A phenylalanine on a strand of the target, a MOSC domain-containing protein from Wenzhouxiangella sp., stood out in a site made of aromatic-rich strands and neighbouring helices. The binder was a 112-residue nanobody. Nothing was tested at the bench: all structures and effects on binding were computed.

Target sequence: MLKYVSLLETRAGGGSRQTGARLKDDGTILIEGHDLGPGVDVFLGAGMTEYEWALSIKPPGVRALKMALACDDDVLAALGQRFSGDASADLQPFLDSNDVPYEFWSRLGE

Starting nanobody: EVQLVESGGGLVQAGGSLRLSCVASGIPVILLNVAWYRQPPGNERDWVATINLLTASVADSVKGRFTVSRDNAKNTLYLQMNSLEPEDTATYYCWDRQHQIWGQGTLVTVSS

Structure prediction before any mutation:
Amino acid sequence: MLKYVSLLETRAGGGSRQTGARLKDDGTILIEGHDLGPGVDVFLGAGMTEYEWALSIKPPGVRALKMALACDDDVLAALGQRFSGDASADLQPFLDSNDVPYEFWSRLGE
Amino acid sequence: EVQLVESGGGLVQAGGSLRLSCVASGIPVILLNVAWYRQPPGNERDWVATINLLTASVADSVKGRFTVSRDNAKNTLYLQMNSLEPEDTATYYCWDRQHQIWGQGTLVTVSS
Repeated sequence: MLKYVSLLETRAGGGSRQTGARLKDDGTILIEGHDLGPGVDVFLGAGMTEYEWALSIKPPGVRALKMALACDDDVLAALGQRFSGDASADLQPFLDSNDVPYEFWSRLGE
Repeated sequence: EVQLVESGGGLVQAGGSLRLSCVASGIPVILLNVAWYRQPPGNERDWVATINLLTASVADSVKGRFTVSRDNAKNTLYLQMNSLEPEDTATYYCWDRQHQIWGQGTLVTVSS
């Protein structure tokens, strides 16, 4: 069973974008994203070159996620298969449309 | 503290359009993960749309009719509703997922 899966990795224009999913020991799935570089500053302004965010799906939500994915076993493998690359942008809408509860967090940095 | 205030609801005839606003205070709107929900009379809240830096998406039931957007200068989120149907009648709420804060809601009534 996977403990980590990469969903998005890109490098362009002196910057990068990275998204991955982790399975924590308590059964929580943590989906994290990290955008770096001058593209962050151009889009957001004010000298900001870092944007990071996280989605946290606690075990009751993981059960709902597995049902929505029709997944019995390796949930991270299922996420990687369905939500990698450009499709990673579909993950949050999928959670919302299937009423999968999650918490969200973000910040900007220099 | 973070607050969200919805406005723009009202009575509109089927086929009409309406734009809802969600004004944020206490945090720049660009940092928010906000979902629009609606609660039809006598029913549970249904997801309508989500907007943050990562995504701007709407539920399948309103795709092609509703769009969601952000105006950073006004610290406001918008839900543009076109081709309204009586089934769109509901109280519409914006919800800040990170801070778990709901607005008070704005009523939309679509008459035939």

Numbering runs sequentially along each chain, not by an antibody scheme. At the start, the binder's CDR1 and CDR3 loops met that phenylalanine, Phe104, while CDR2 reached from the target's Tyr51 and Trp53 to the helix carrying Gln92, Pro93 and Asp96.

## Step 1: position 55

The substitution p.Thr55Leu in the binder was expected to raise affinity for the target. In CDR2, threonine had only grazed the target's Ala89, Gln92 and Pro93, whereas leucine rested against Gln92 and Pro93. Its longer, nonpolar side chain probably covered this helix surface better. It was carried forward.

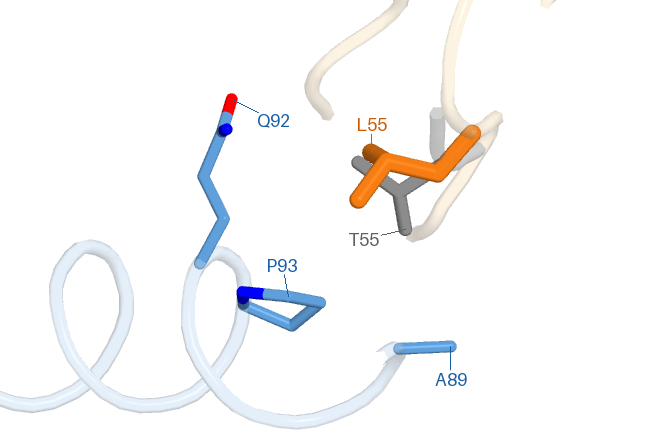
The p.Thr55Leu substitution beside Ala89, Gln92 and Pro93, with the old side chain gray, the new one orange and target residues blue. Throughout, dashed lines are the polar contacts of just the one model drawn; the text counts only contacts that most of the models share.

## Step 2: positions 54 and 97

Together, p.Leu54His and p.Arg97Asn seemed to enhance predicted affinity greatly. In CDR2, His54 kept leucine's contacts with the target's Tyr51 and Trp53. In CDR3, Arg97 had formed a salt bridge with the target's Asp96 and a hydrogen bond to Tyr102. Asn97 instead hydrogen-bonded to the backbone of Tyr102 and Phe104, as a short amide is well suited to do.

The binder's Asn52 also gained contact with Phe104, while its Gln98 lost a bond to the target's Ser106 backbone. Both substitutions were kept, though neither could be credited alone.

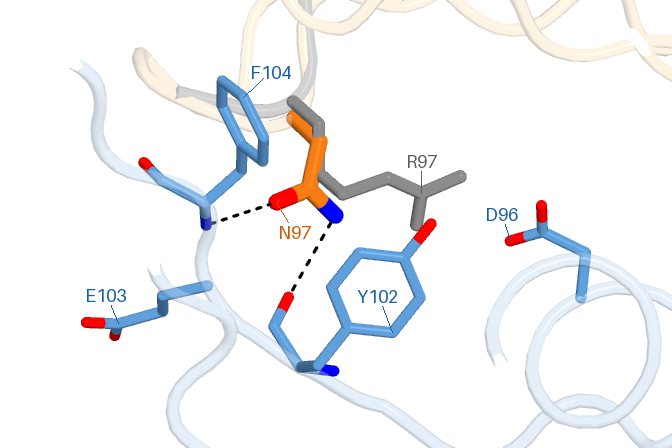
The p.Arg97Asn substitution near the target's Asp96, Tyr102, Glu103 and Phe104.

## Step 3: positions 30 and 53

Predicted binding after p.Ile30Lys and p.Leu53Ile deteriorated sharply, and the complex could not be modelled reliably. Ile30 in CDR1 had touched the target's Leu44, and Leu53 in CDR2 its Phe43 and Tyr51. Adding a charge or moving a branch point may have disturbed this hydrophobic patch. The pair was dropped.

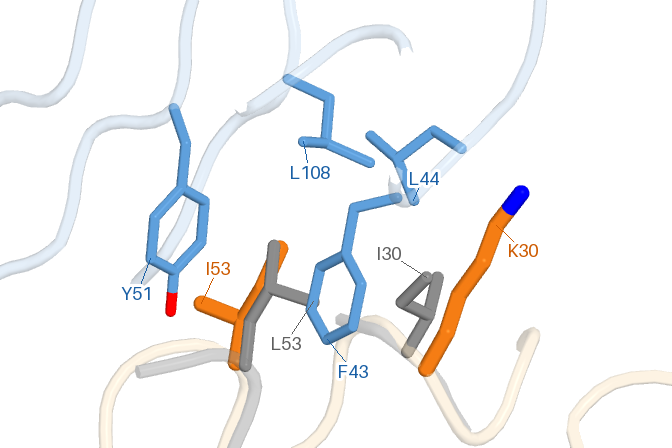
The p.Leu53Ile and p.Ile30Lys substitutions, laid onto the earlier pose near the target's Phe43, Leu44 and Tyr51.

## Step 4: positions 31 and 53

Placed in the best design so far, p.Leu31Ile and p.Leu53Gln shifted computed binding very unfavorably, leaving no dependable pose. Leu31 in CDR1 had lain against the target's Leu108 and made a backbone hydrogen bond to Ser106. Isoleucine branches nearer the backbone and might have strained that arrangement, while Gln53 offered a polar group to an aromatic patch. Neither was kept.

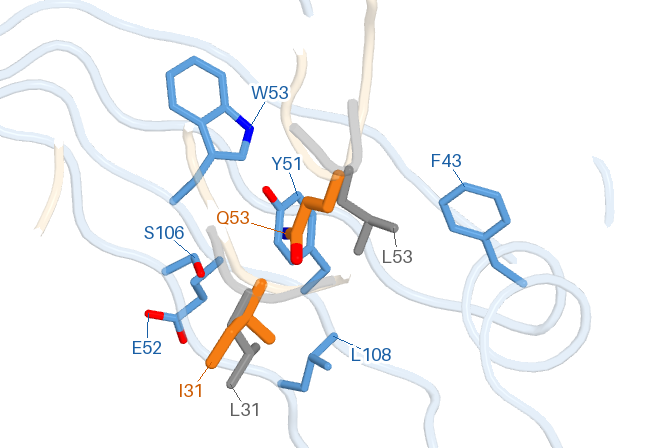
The p.Leu31Ile and p.Leu53Gln substitutions, laid onto the earlier pose near the target's Phe43, Tyr51, Ser106 and Leu108.

## Step 5: positions 52 and 98

With p.Asn52Tyr and p.Gln98Phe, the binder was predicted to hold the target far more loosely, in no well-defined position. Asn52 in CDR2 had hydrogen-bonded to the target's Gln92, and both it and Gln98 in CDR3 had touched Phe104. Aromatic rings may have been too bulky there. Both were discarded.

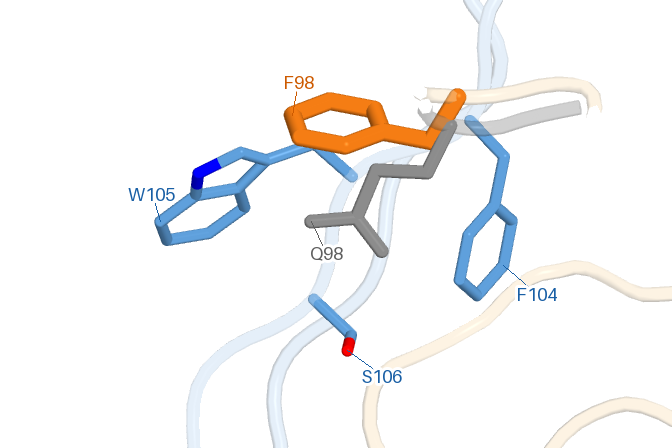
The p.Gln98Phe substitution, laid onto the earlier pose beside the target's Phe104, Trp105 and Ser106.

## Step 6: positions 33 and 53

If the binder took on p.Asn33Tyr and p.Leu53Asp, its predicted engagement was severely impaired, with no trustworthy pose. Asn33 in CDR1 had by now been bonding to the target's Gln92 as well as touching Phe104. Tyrosine may have crowded that spot, and Asp53 would be costly to bury against the target's Phe43 and Tyr51. The pair was set aside.

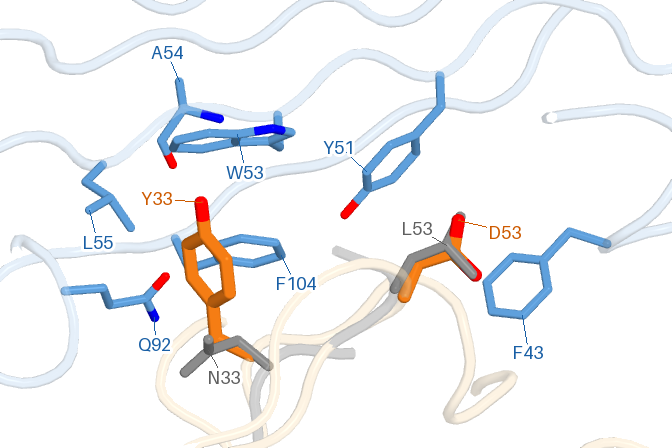
The p.Asn33Tyr and p.Leu53Asp substitutions, laid onto the earlier pose near the target's Phe43, Tyr51, Gln92 and Phe104.

## Step 7: positions 31 and 54

The pair p.Leu31Met and p.His54Tyr was expected to lower affinity substantially. Met31 retained leucine's contacts and added the target's Arg107. Tyr54 extended beyond the target's Tyr51 and Trp53 to Arg17, Phe43 and Asp35, hydrogen-bonding to the aspartate. The binder's Asn52 lost Phe104, but otherwise the richer contacts did not explain the drop. Neither substitution was retained.

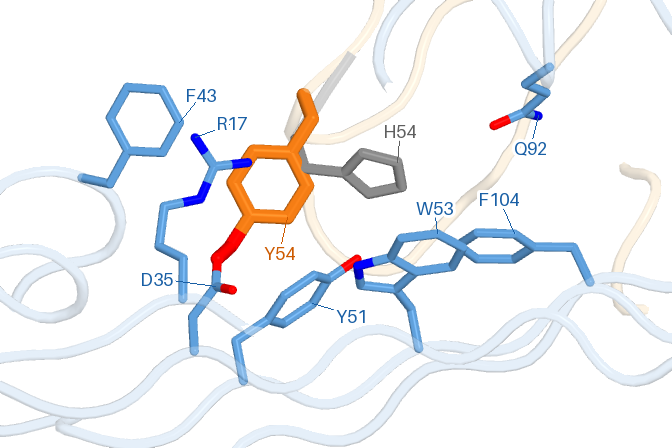
The p.His54Tyr substitution among the target's Arg17, Asp35, Phe43, Tyr51 and Trp53.

## Step 8: positions 30 and 99

In the model, p.Ile30Leu and p.His99Asn seemed to enhance affinity. Leu30 leaned on the target's Leu108 rather than Leu44, while position 99 in CDR3 had no lasting target contact before or after. The binder's Leu53 exchanged Phe43 for Leu108, and its His54 gained a hydrogen bond to Tyr51 and contact with Phe104. This resettling may explain the gain, although the substitutions were not separated. Both were carried forward.

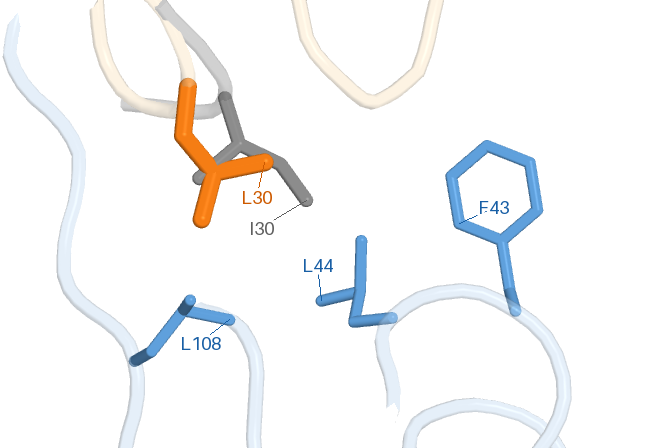
The p.Ile30Leu substitution near the target's Phe43, Leu44 and Leu108.

## Step 9: position 50

Modelled binding after p.Thr50Asn deteriorated markedly. In CDR2, Thr50 had hydrogen-bonded to the target's Asp96; asparagine kept that bond and added another to Tyr102. However, the binder's His54 lost its Tyr51 bond and its Phe104 contact, suggesting that the longer side chain displaced the loop. Threonine stayed.

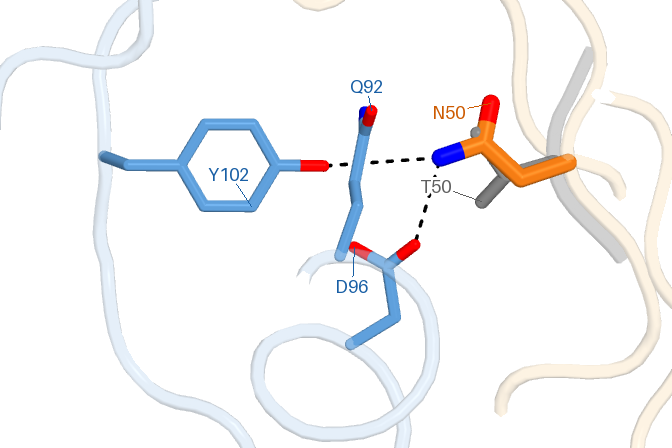
The p.Thr50Asn substitution beside the target's Gln92, Asp96 and Tyr102.

## Step 10: positions 54 and 55

Introduced into the best design so far, p.His54Lys and p.Leu55Ile shifted predicted binding unfavorably. Lys54 still touched the target's Tyr51 and Trp53, but lacked histidine's hydrogen bond and Phe104 contact, and its positive charge near Arg17 was probably repulsive. Ile55 kept leucine's partners. The binder's framework Trp47 lost Pro93 and its Leu53 lost Leu108, though its Asn97 gained Glu103. The pair was dropped.

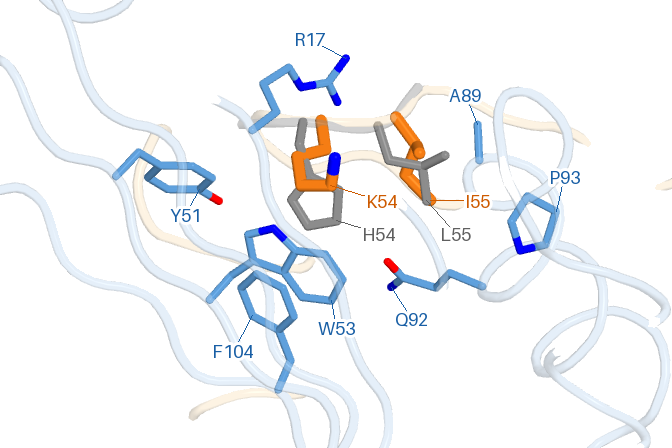
The p.His54Lys and p.Leu55Ile substitutions near the target's Arg17, Tyr51, Trp53, Gln92 and Pro93.

## Step 11: positions 31 and 52

Carrying p.Leu31Phe and p.Asn52Lys, the binder was computed to grip much more loosely, and its placement became uncertain. Phe31 may have overfilled the space by the target's Leu108, and Lys52 replaced a compact hydrogen-bonding partner for the target's Gln92 with a long, charged chain. Neither was adopted.

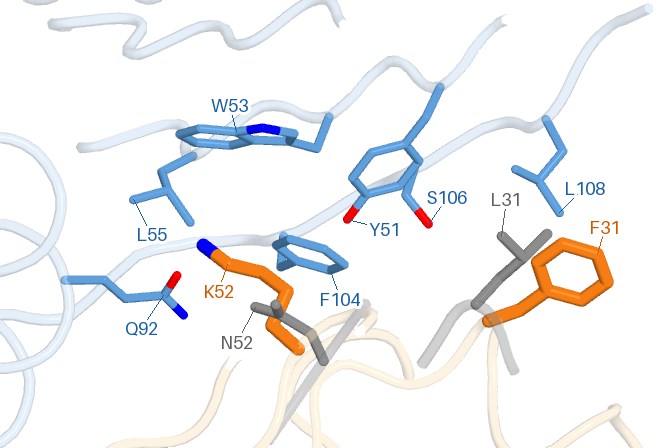
The p.Leu31Phe and p.Asn52Lys substitutions, laid onto the earlier pose near the target's Gln92, Phe104, Ser106 and Leu108.

## Step 12: positions 52 and 97

Given p.Asn52Val and p.Asn97Lys, the binder's modelled engagement was heavily impaired, and no convincing pose emerged. Valine's side chain could not hydrogen-bond to the target's Gln92, and lysine was unlikely to reproduce Asn97's bonds to the target's Tyr102 and Phe104 backbone. Both asparagines stayed.

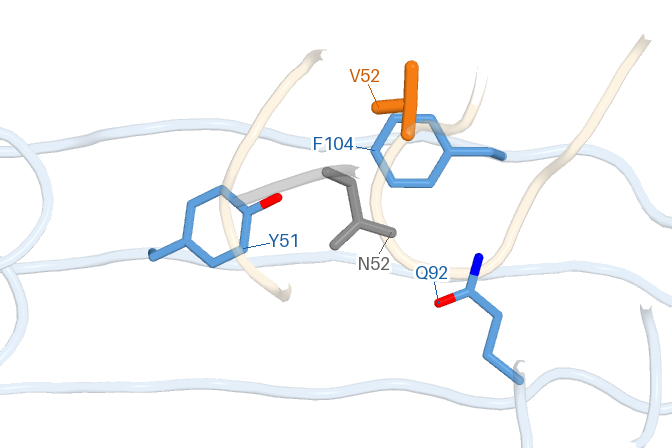
The p.Asn52Val substitution near the target's Tyr51, Gln92 and Phe104.

## Step 13: positions 30 and 55

The substitutions p.Leu30Phe and p.Leu55Phe were expected to lower affinity steeply. Phe30 met the target's Leu44 instead of Leu108, and Phe55 traded Pro93 for Ala89 while keeping Gln92. The binder's Leu53 and His54 lost their step 8 gains, so the larger rings plausibly unseated CDR2. Both were discarded.

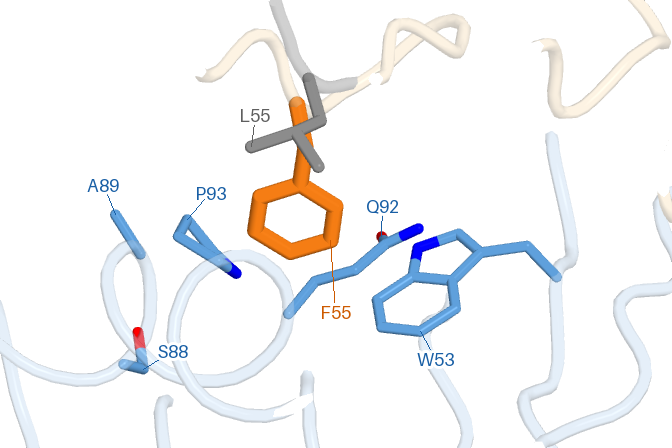
The p.Leu55Phe substitution beside the target's Ala89, Gln92 and Pro93.

## Step 14: position 52

On its own, p.Asn52Phe seemed to diminish computed affinity drastically, and no reliable complex was found. A phenyl ring could not replace the hydrogen bond to the target's Gln92 and may have crowded Phe104. Together with the tyrosine, lysine and valine variants, this suggested a need for a side chain both small and polar. Asn52 remained.

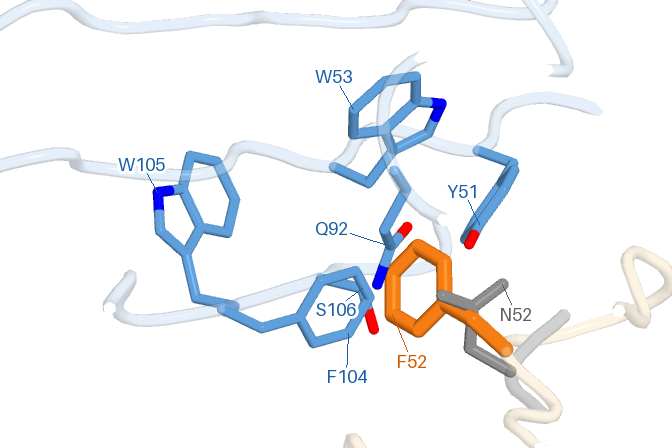
The p.Asn52Phe substitution, laid onto the earlier pose near the target's Trp53, Gln92 and Phe104.

## Step 15: positions 31 and 33

Predicted binding after p.Leu31Ile and p.Asn33Thr deteriorated greatly, without a credible pose. Both new side chains branch close to the backbone. Ile31 may have fitted poorly by the target's Ser106 and Leu108, and Thr33 may have fallen short of its Gln92. Neither was kept.

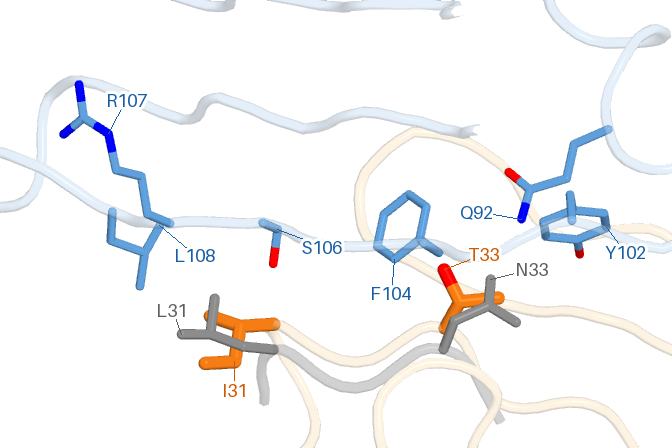
The p.Leu31Ile and p.Asn33Thr substitutions near the target's Gln92, Phe104, Ser106 and Leu108.

## Step 16: positions 50 and 53

Added to the best design so far, p.Thr50Asn and p.Leu53Arg shifted modelled binding very unfavorably and left the pose unresolved. Asn50 alone had been damaging but had still allowed a defined complex. Arg53 probably compounded the harm by bringing charge to where leucine had nestled among the target's Leu44, Tyr51 and Leu108. The pair was dropped.

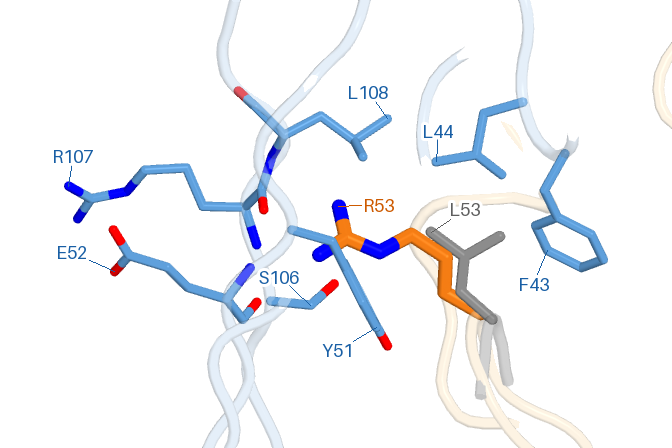
The p.Leu53Arg substitution, laid onto the earlier pose near the target's Leu44, Tyr51 and Leu108.

## Step 17: position 53

With p.Leu53Phe, the binder was predicted to hold the target more loosely. Phenylalanine kept the target's Leu44 and Tyr51 but swapped Leu108 for Phe43, and the binder's His54 again lost its Tyr51 bond and Phe104 contact. Shape apparently mattered here as well as hydrophobicity. Leucine stayed.

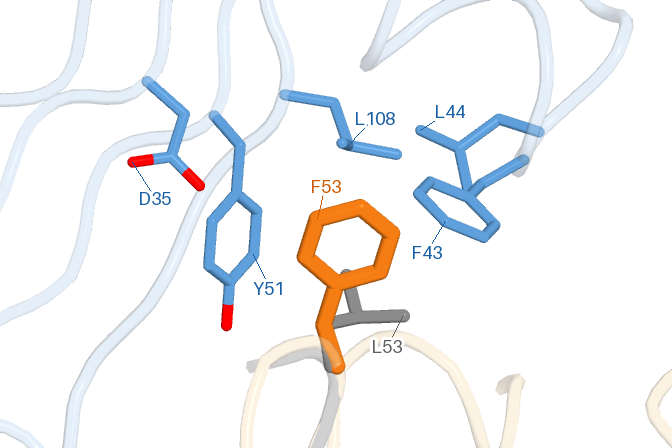
The p.Leu53Phe substitution among the target's Phe43, Leu44, Tyr51 and Leu108.

## The resulting design

The best design overall came from step 8 and carried p.Ile30Leu, p.Leu54His, p.Thr55Leu, p.Arg97Asn and p.His99Asn. It was predicted to bind far better than the starting nanobody, with a confidently modelled interface.

Final sequence: EVQLVESGGGLVQAGGSLRLSCVASGIPVLLLNVAWYRQPPGNERDWVATINLHLASVADSVKGRFTVSRDNAKNTLYLQMNSLEPEDTATYYCWDNQNQIWGQGTLVTVSS

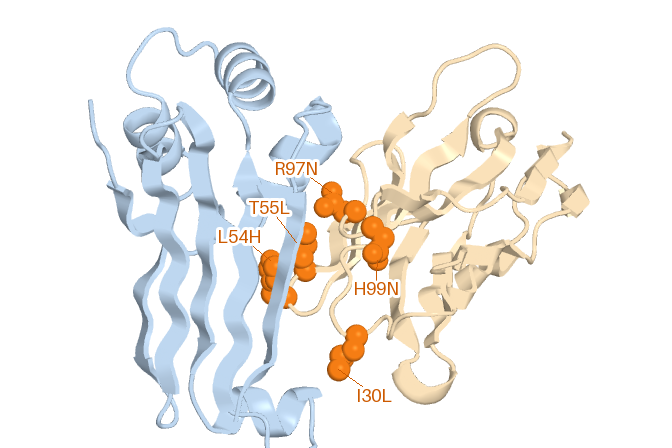
The final complex, with the target pale blue, the binder pale orange and side chains that differ from the start as orange spheres.

The predictions favored compact polar side chains around the target's Phe104: the binder's Asn33 and Asn52 bonding to Gln92, Asn97 bonding to the Tyr102 and Phe104 backbone, and Thr50 bonding to Asp96. They also favored leucines at binder positions 30, 31 and 53 against the target's Leu108, and at 55 against Gln92 and Pro93, beside the framework Trp47. The binder's His54 suited the target's Tyr51 and Trp53, offering both a ring and a hydrogen bond.

The predictions argued against bulk or lost polarity at binder position 52, asparagine at 50 and phenylalanine at 53. Less certainly, since the evidence came from paired substitutions, they disfavored charge in the hydrophobic patch, lysine near the target's Arg17, and other replacements of the interface leucines. Extra contacts were not enough when the existing fit around Phe104 was lost.